Designing a minibinder against a Vibrio DUF413 protein

The target was a DUF413 domain-containing protein from Vibrio, possibly a single domain of it.

Target sequence: MKHIQFRMGQHQFEDHENFPDGFVESGHFTDAEEEMLVYWGETMMALACGELEPVNEEEAHFIFILAHPKLAMSPLEKVWLKYCDITCGSYLATESLRKKTFENKAYLRGRL

Starting minibinder, 93 residues: MSREELKKLGEEAVKILKKHGVKLKNPEYHPRSSFYPADSIFAEITDEEKVSKILKEIKKKLKVEIDFVVGKGLIVASLIGEDEVLQIVFELQ

The two are predicted to dock like this:
């Protein structure tokens, strides 16, 4: 197993609204993709919405590719982008979550 | 931009970092691999304002687009090519 610095979530990630029977049962995800969502999805969501600060380059790169999806490299980055695509960004669709994520990314991200 | 062009860009970025007295970890250039999602340079810095000055010089001299991400104890600057990215990881001491 490669040395992964990306922090696991404190709780298993789930999305009963979009996947009431689970990720694999939906037919959209493989067992490996479900494992990544279950164990890292909470952290990926918290980073994406700006509630969690990145503490290493893997997490910073994850935040970077949210604005540059063609540059996604890691399996975690790819499964998260796939999850967002399938849910049509529904996690970020609520006005308060979308606004917070945008504001935090604008403050936590900059362009020179 | 090609990976060869990106590496040359990285070598120029290393020169600029050293000009500003920034201490770099070894190796000075980390190619993308299974452990590193992007070509990376790891830099130690004690003053966040110095990061802004260095990045402005890099943008001007190397004519690149730069996005940055601020984290806990780090600032990660991404020098953006067409299909590749070079990251400078500033670790706050």
């Amino acid at each position: 197993m490669k040395h992964i610095q990306f922090r696991m979530g404190q709780h298993q990630f789930e999305d009963h609204e979009n996947f009431p029977d689970g990720f694999v049962e939906s037919g959209h995800f493989t067992d490996a993709e479900e494992e990544m969502l279950v164990y890292w999805g909470e952290t990926m969501m918290a980073l994406a919405c700006g509630e969690l600060e990145p503490v290493n380059e893997e997490e910073a790169h994850f935040i970077f590719i949210l604005a540059h999806p063609k540059l996604a490299m890691s399996p975690l980055e790819k499964v998260w982008l796939k999850y967002c695509d399938i849910t049509c960004g529904s996690y970020l669709a609520t006005e308060s979550l979308r606004k917070k994520t945008f504001e935090n990314k604008a403050y936590l991200r900059g362009r020179l | 931009m090609s990976r060869e062009e990106l590496k040359k860009l990285g070598e120029e970025a290393v020169k600029i970092l050293k000009k500003h007295g920034v201490k770099l970890k070894n190796p000075e250039y980390h190619p993308r691999s299974s452990f590193y999602p992007a070509d990376s340079i790891f830099a130690e810095i004690t003053d966040e304002e110095k990061v802004s000055k260095i990045l402005k010089e890099i943008k001007k001299k190397l004519k690149v687009e730069i996005d940055f991400v601020v984290g806990k104890g780090l600032i990660v600057a991404s020098l953006i090519g067409e299909d590749e990215v070079l990251q400078i990881v500033f670790e706050l001491q």

The target site centred on a helix bearing acidic E57 and a largely nonpolar patch of A60, H61, I63 and F64. The starting binder laid its strands against this helix and made backbone hydrogen bonds on either side, to target loop residue P54 and to the target's C-terminal tail, L108 to L112.

Every structure and binding effect described here was predicted by computation, not measured. Each variant was made from the current lead, initially the starting design, and compared with it. Residues belong to the binder unless marked as the target's.

1. D67H/V70I was predicted to impair binding severely. H67 kept a hydrogen bond to target H68 but lost the aspartate's salt bridge to target R111. I70 lost the packing and backbone hydrogen bond that valine had made with target L108. Both substitutions may have loosened the hold on the tail.

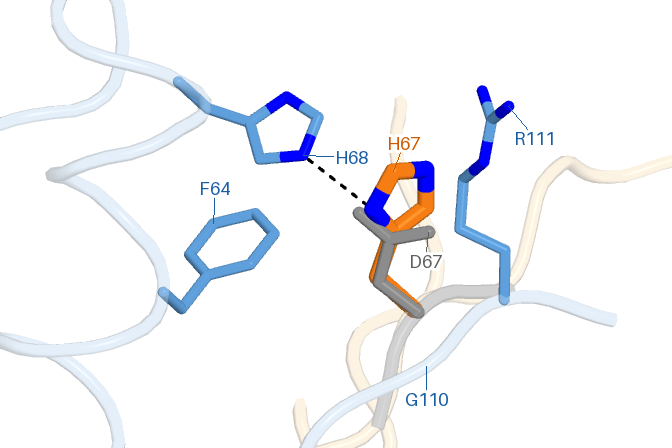
D67H near target F64, H68 and R111, with the old side chain gray, the new one orange and target residues blue. Each close-up shows one of several predicted models, with close polar atoms joined by dashes; the text goes by what most predictions agree on, which may be fewer bonds.

2. With F35D/V70A, computed binding went down sharply. F35 had rested against target K2 and H3, and V70 against target L108. Both substitutions removed nonpolar surface, a possible cause, but the variant could not be placed reliably on the target.

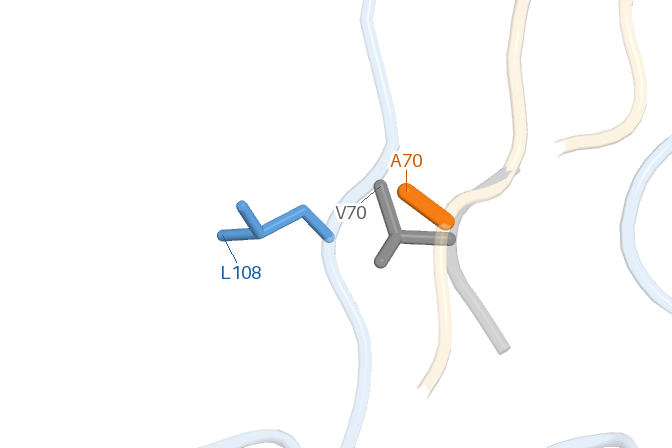
V70A beside target L108.

3. P37E/K59A was much less likely to bind, by the model. P37 had touched target H61, while K59 had hydrogen-bonded to the backbone of target L112, which an alanine side chain cannot do. No dependable complex emerged to show which change mattered.

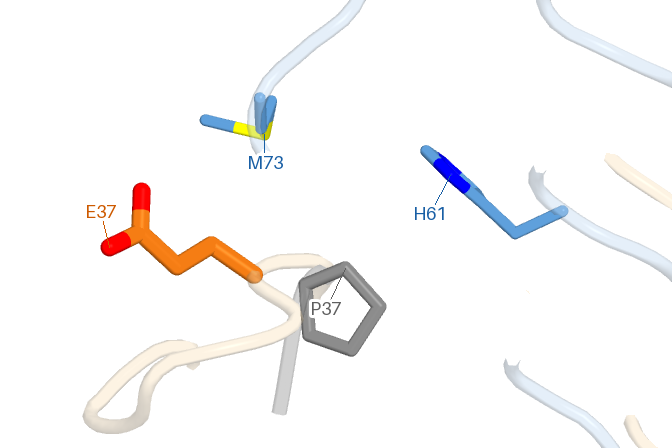
P37E with target H61 and M73.

4. Computed binding fell steeply for K56F/I66K. K56 had only grazed target L112, whereas I66 had both packed against it and paired with its backbone. A charged lysine may have suited that nonpolar contact poorly, though the new arrangement was uncertain.

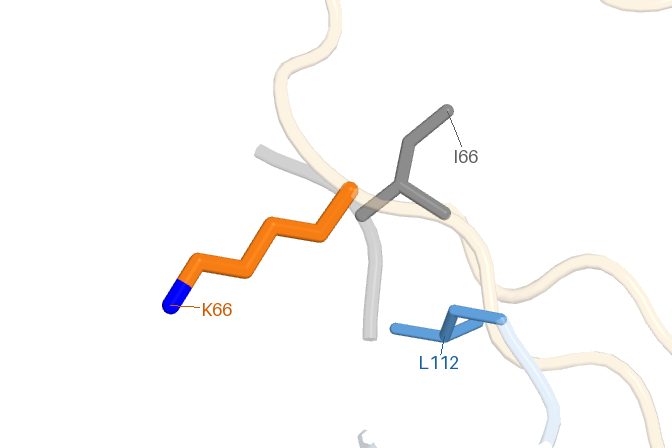
I66K next to target L112.

5. F68W/G71Q was predicted to weaken binding greatly. F68 had lain along target R109, G110 and L112, and G71 had sat just within reach of target E53 and P54. Either larger residue could have crowded the interface, but there was no reliable structure to confirm it.

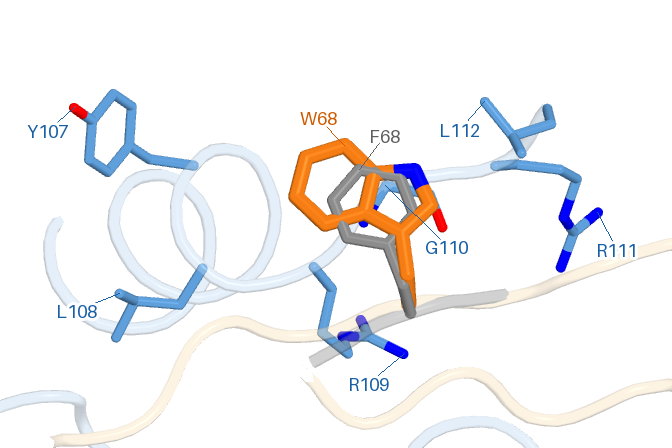
F68W laid onto the earlier design's pose, with target Y107 through L112.

6. The model rated F35W/G71Y far less likely to bind. The substitutions enlarged the ring near target K2 and H3 and added another near target P54. Glycine permits backbone turns that other residues resist, so its loss may have mattered, although the new contacts could not be established.

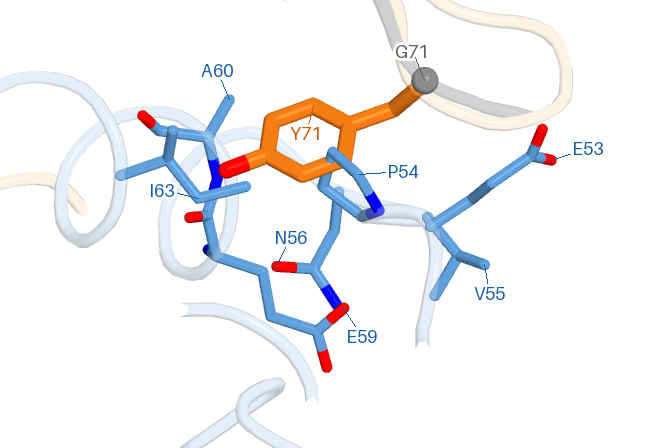
G71Y overlaid on the earlier design's pose, near target E53, P54 and V55.

7. V69M/V85S sent computed binding far down. V69 had nestled against target A60, I63 and R109, and V85 against target F64. Methionine may have been too long, or serine too polar, for this patch; the model settled on no trustworthy placement.

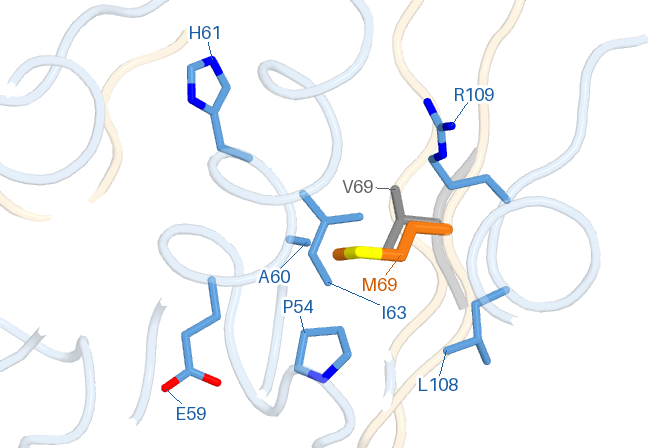
V69M superimposed on the earlier design's pose, with target A60, I63 and R109.

8. V69M/Q87L was predicted to impair binding heavily. Q87 had only skimmed target E57, H61 and F64, and the new complex was again uncertain. The shared V69M suggested that position 69 needed a compact side chain, though it was never tested alone.

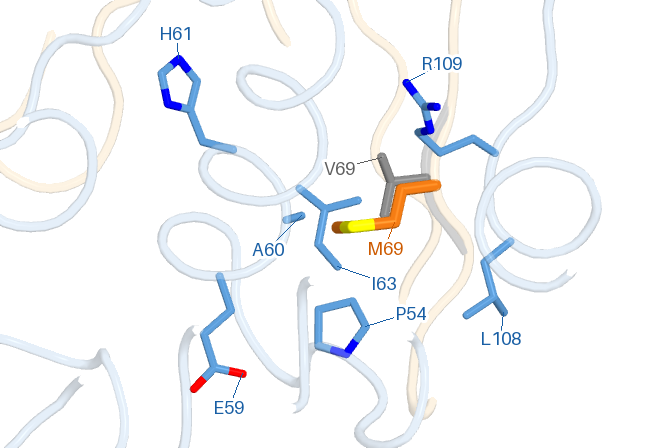
V69M set on the earlier design's pose, among target P54, A60, H61 and I63.

9. With S78F/V89K, computed binding went up. S78 had touched only target F64, whereas the phenylalanine also reached target A60 and H61. K89 turned a marginal contact with target E57 into packing and a salt bridge. Either gain could have helped, even as V69 lost contact with target R109. This variant became the current lead.

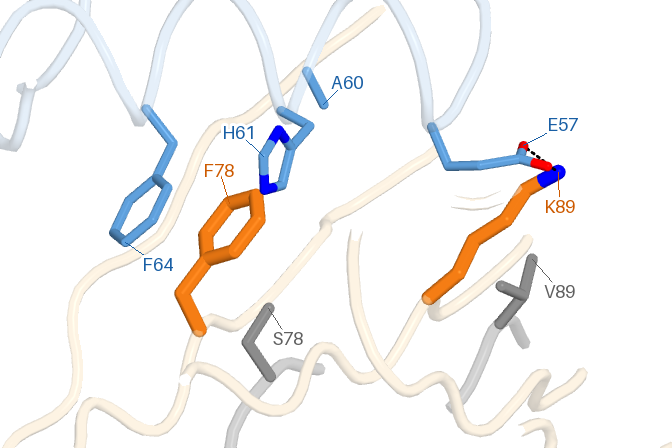
S78F/V89K facing target E57, A60, H61 and F64.

10. Y36I/S52L left computed binding about unchanged. Position 36 traded a faint contact with target E57 for one with target K2. L52 kept serine's contact with target R111 and added target L112, while I75 reached target L108. Extra packing on the tail brought no net benefit, and the pair was not kept.

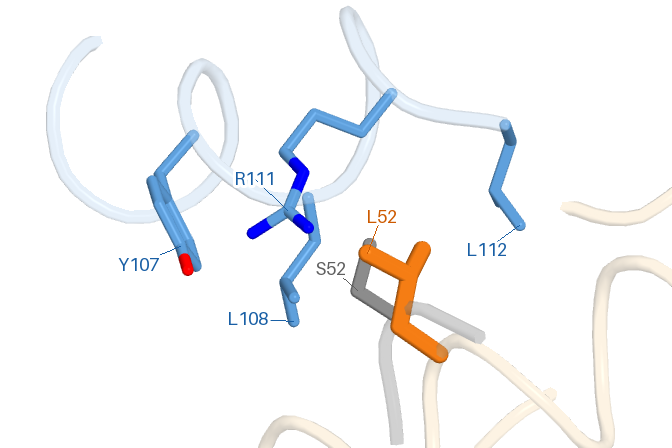
S52L near target L108, R111 and L112.

11. G71M/E84R was far less likely to bind, by the model. Position 84 stayed peripheral, near target L71. M71 pressed more closely than glycine on target E53 and P54, but neighbouring K72 lost its backbone bond to target P54 and its contact with target V55, bonding to target E53 instead. The added side chain probably displaced the loop.

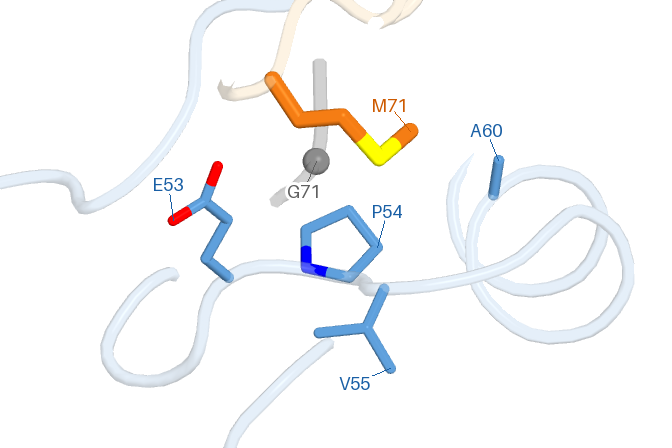
G71M with target E53, P54, V55 and A60.

12. E65S/F78G made little difference to predicted binding. Position 65 had no stable target contact before or after. G78 gave up nearly all the ring's packing, and I80 and V85 left target F64. New contacts, from P37 to target E58 and from V69 to target P54 and R109, may have compensated. The ring appeared dispensable, but the current lead stayed.

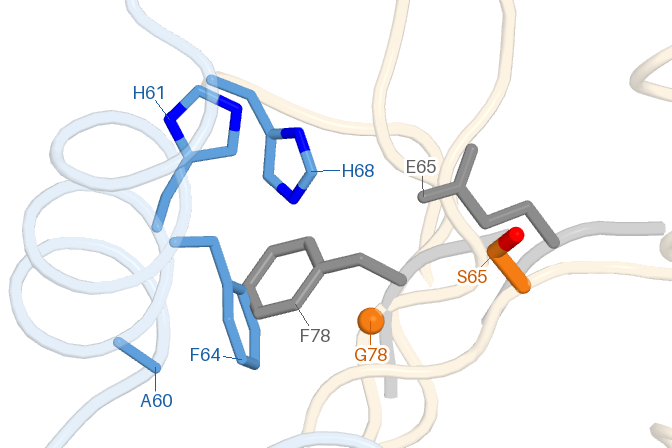
F78G/E65S with target A60, H61, F64 and H68.

13. S52F/D67M was predicted to impair binding. F52 lost serine's contact with target R111. M67 lay against target F64, H68 and R111, but lacked the aspartate's hydrogen bond to target H68 and its salt bridge, which in this lead went to target K105. Nonpolar packing may have been a poor replacement for those bonds.

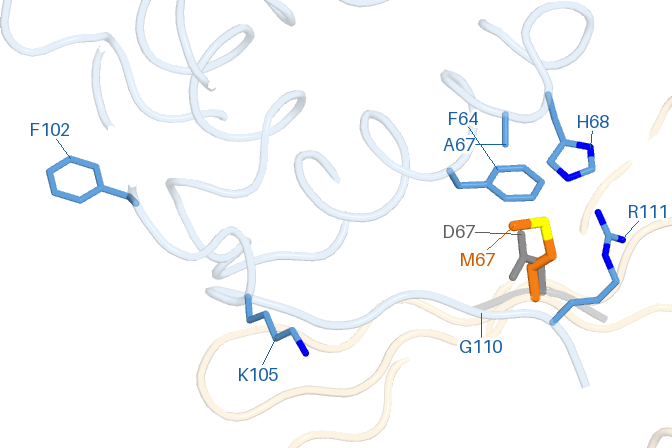
D67M among target F64, H68, K105 and R111.

14. F35P/K89V was more likely to bind, by the model. F35 had only brushed target E58 in this lead, whereas proline settled against target K2 and E58, perhaps also stiffening the loop. The restored V89 still touched target E57, so the salt bridge seemed unnecessary. The current lead now carried F35P/S78F.

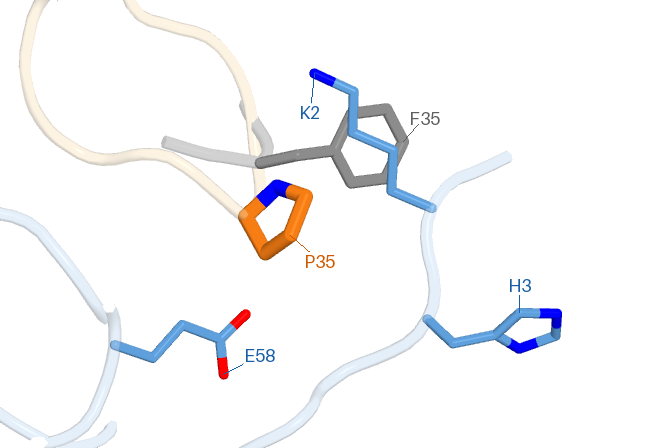
F35P beside target K2, H3 and E58.

15. Computed binding dropped markedly with Y36W/G71Q. W36 kept tyrosine's contact with target K2 but exchanged target E57 for target Q5 and E58. Q71 hydrogen-bonded to the backbone of target P54, while K72 lost its own bond there. As in variant 11, a side chain at 71 seemed to disrupt the backbone pairing next door.

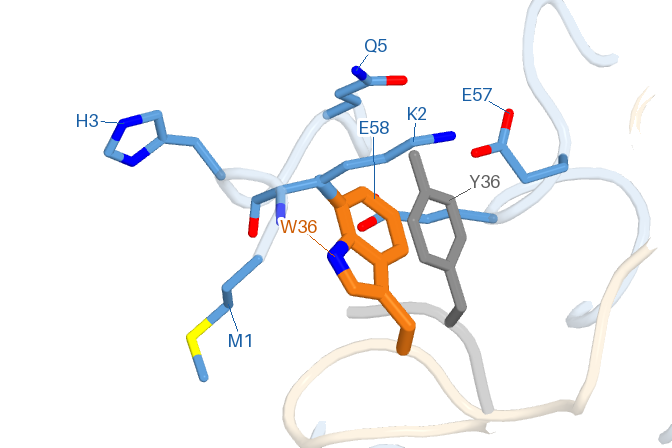
Y36W with target K2, Q5, E57 and E58.

16. K72M/V85K was predicted to reduce binding drastically. K72 had held target P54 and V55, and V85 had touched target F64. Methionine could in principle retain a backbone bond, so placing a charge beside target F64 was a plausible cause, but the complex was too uncertain to tell.

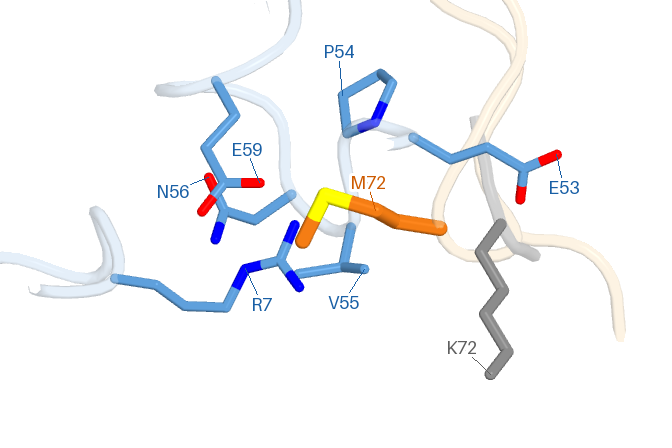
K72M laid over the earlier design's pose, near target E53, P54 and V55.

17. P37E/F42Y was predicted to improve binding. E37 replaced proline's contact with target H61 by a salt bridge to target K2. Y42 preserved the ring's packing on target E57 and added a hydrogen bond, as its hydroxyl allows. Q87 also bonded to target E57, while Y36 left it and reached target P75, and F78 lost target A60. Better polar pairing probably helped, and the contrast with variant 3 suggested that the result with P37E depended on the changes around it. Both substitutions joined the current lead.

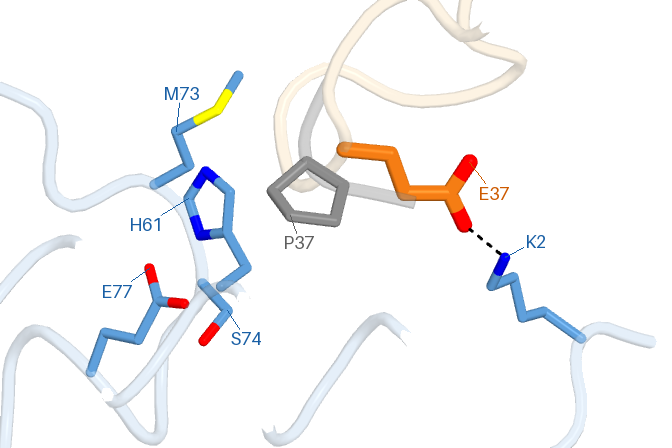
P37E with target K2, H61 and M73.

18. For Y36D/E65I, computed binding went down a long way. Y36 had covered target S74 and P75, but aspartate reached only the latter, and Q87 lost its hydrogen bond to target E57. Position 65, previously just grazing target H68, now met target R111, and K59 engaged target L112. These gains on the tail apparently did not offset the losses.

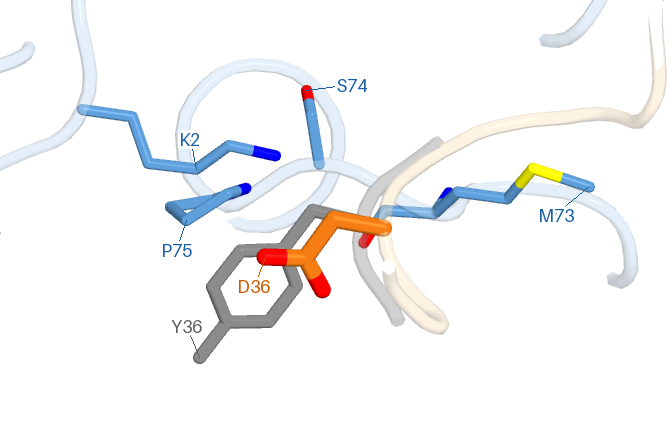
Y36D near target K2, M73, S74 and P75.

The best design overall was variant 17, which carried F35P/P37E/F42Y/S78F. Its interface was modelled with confidence, and its computed binding was far above that of the start.

Final sequence: MSREELKKLGEEAVKILKKHGVKLKNPEYHPRSSPYEADSIYAEITDEEKVSKILKEIKKKLKVEIDFVVGKGLIVAFLIGEDEVLQIVFELQ

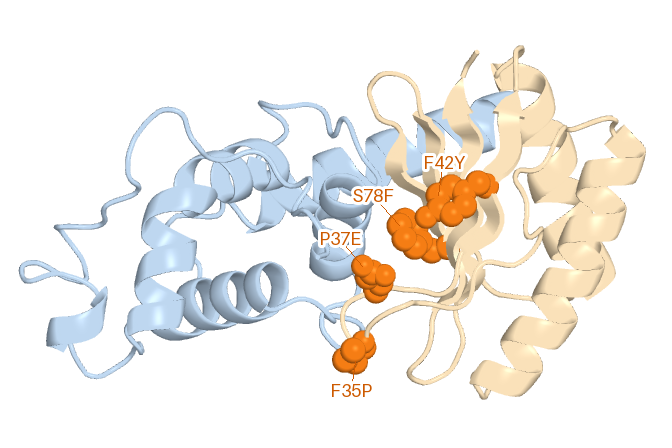
The final complex, with the target pale blue, the binder pale orange and side chains that differ from the start as orange spheres.

Because substitutions came in pairs, preferences at single positions remained inferences. The predictions favored a nonpolar binder face over target A60, I63 and F64, built from V69, V76, I80 and V85, with phenylalanine acceptable but apparently optional at 78. Around it they favored matched polar partners: Y42 and Q87 hydrogen-bonding to target E57, acidic E37 facing target K2, and D67 bonding to target H68. Proline suited position 35, tyrosine at 36 covered target S74 and P75, and valine sufficed at 89.

The predictions also favored glycine at 71, which seemed to let K72 pair with the backbone of target P54 while L74 covered target V55 and N56. They argued against bulk at 71, a longer side chain at 69, polar or charged residues at 85, and trading established hydrogen bonds for extra packing on the target's tail.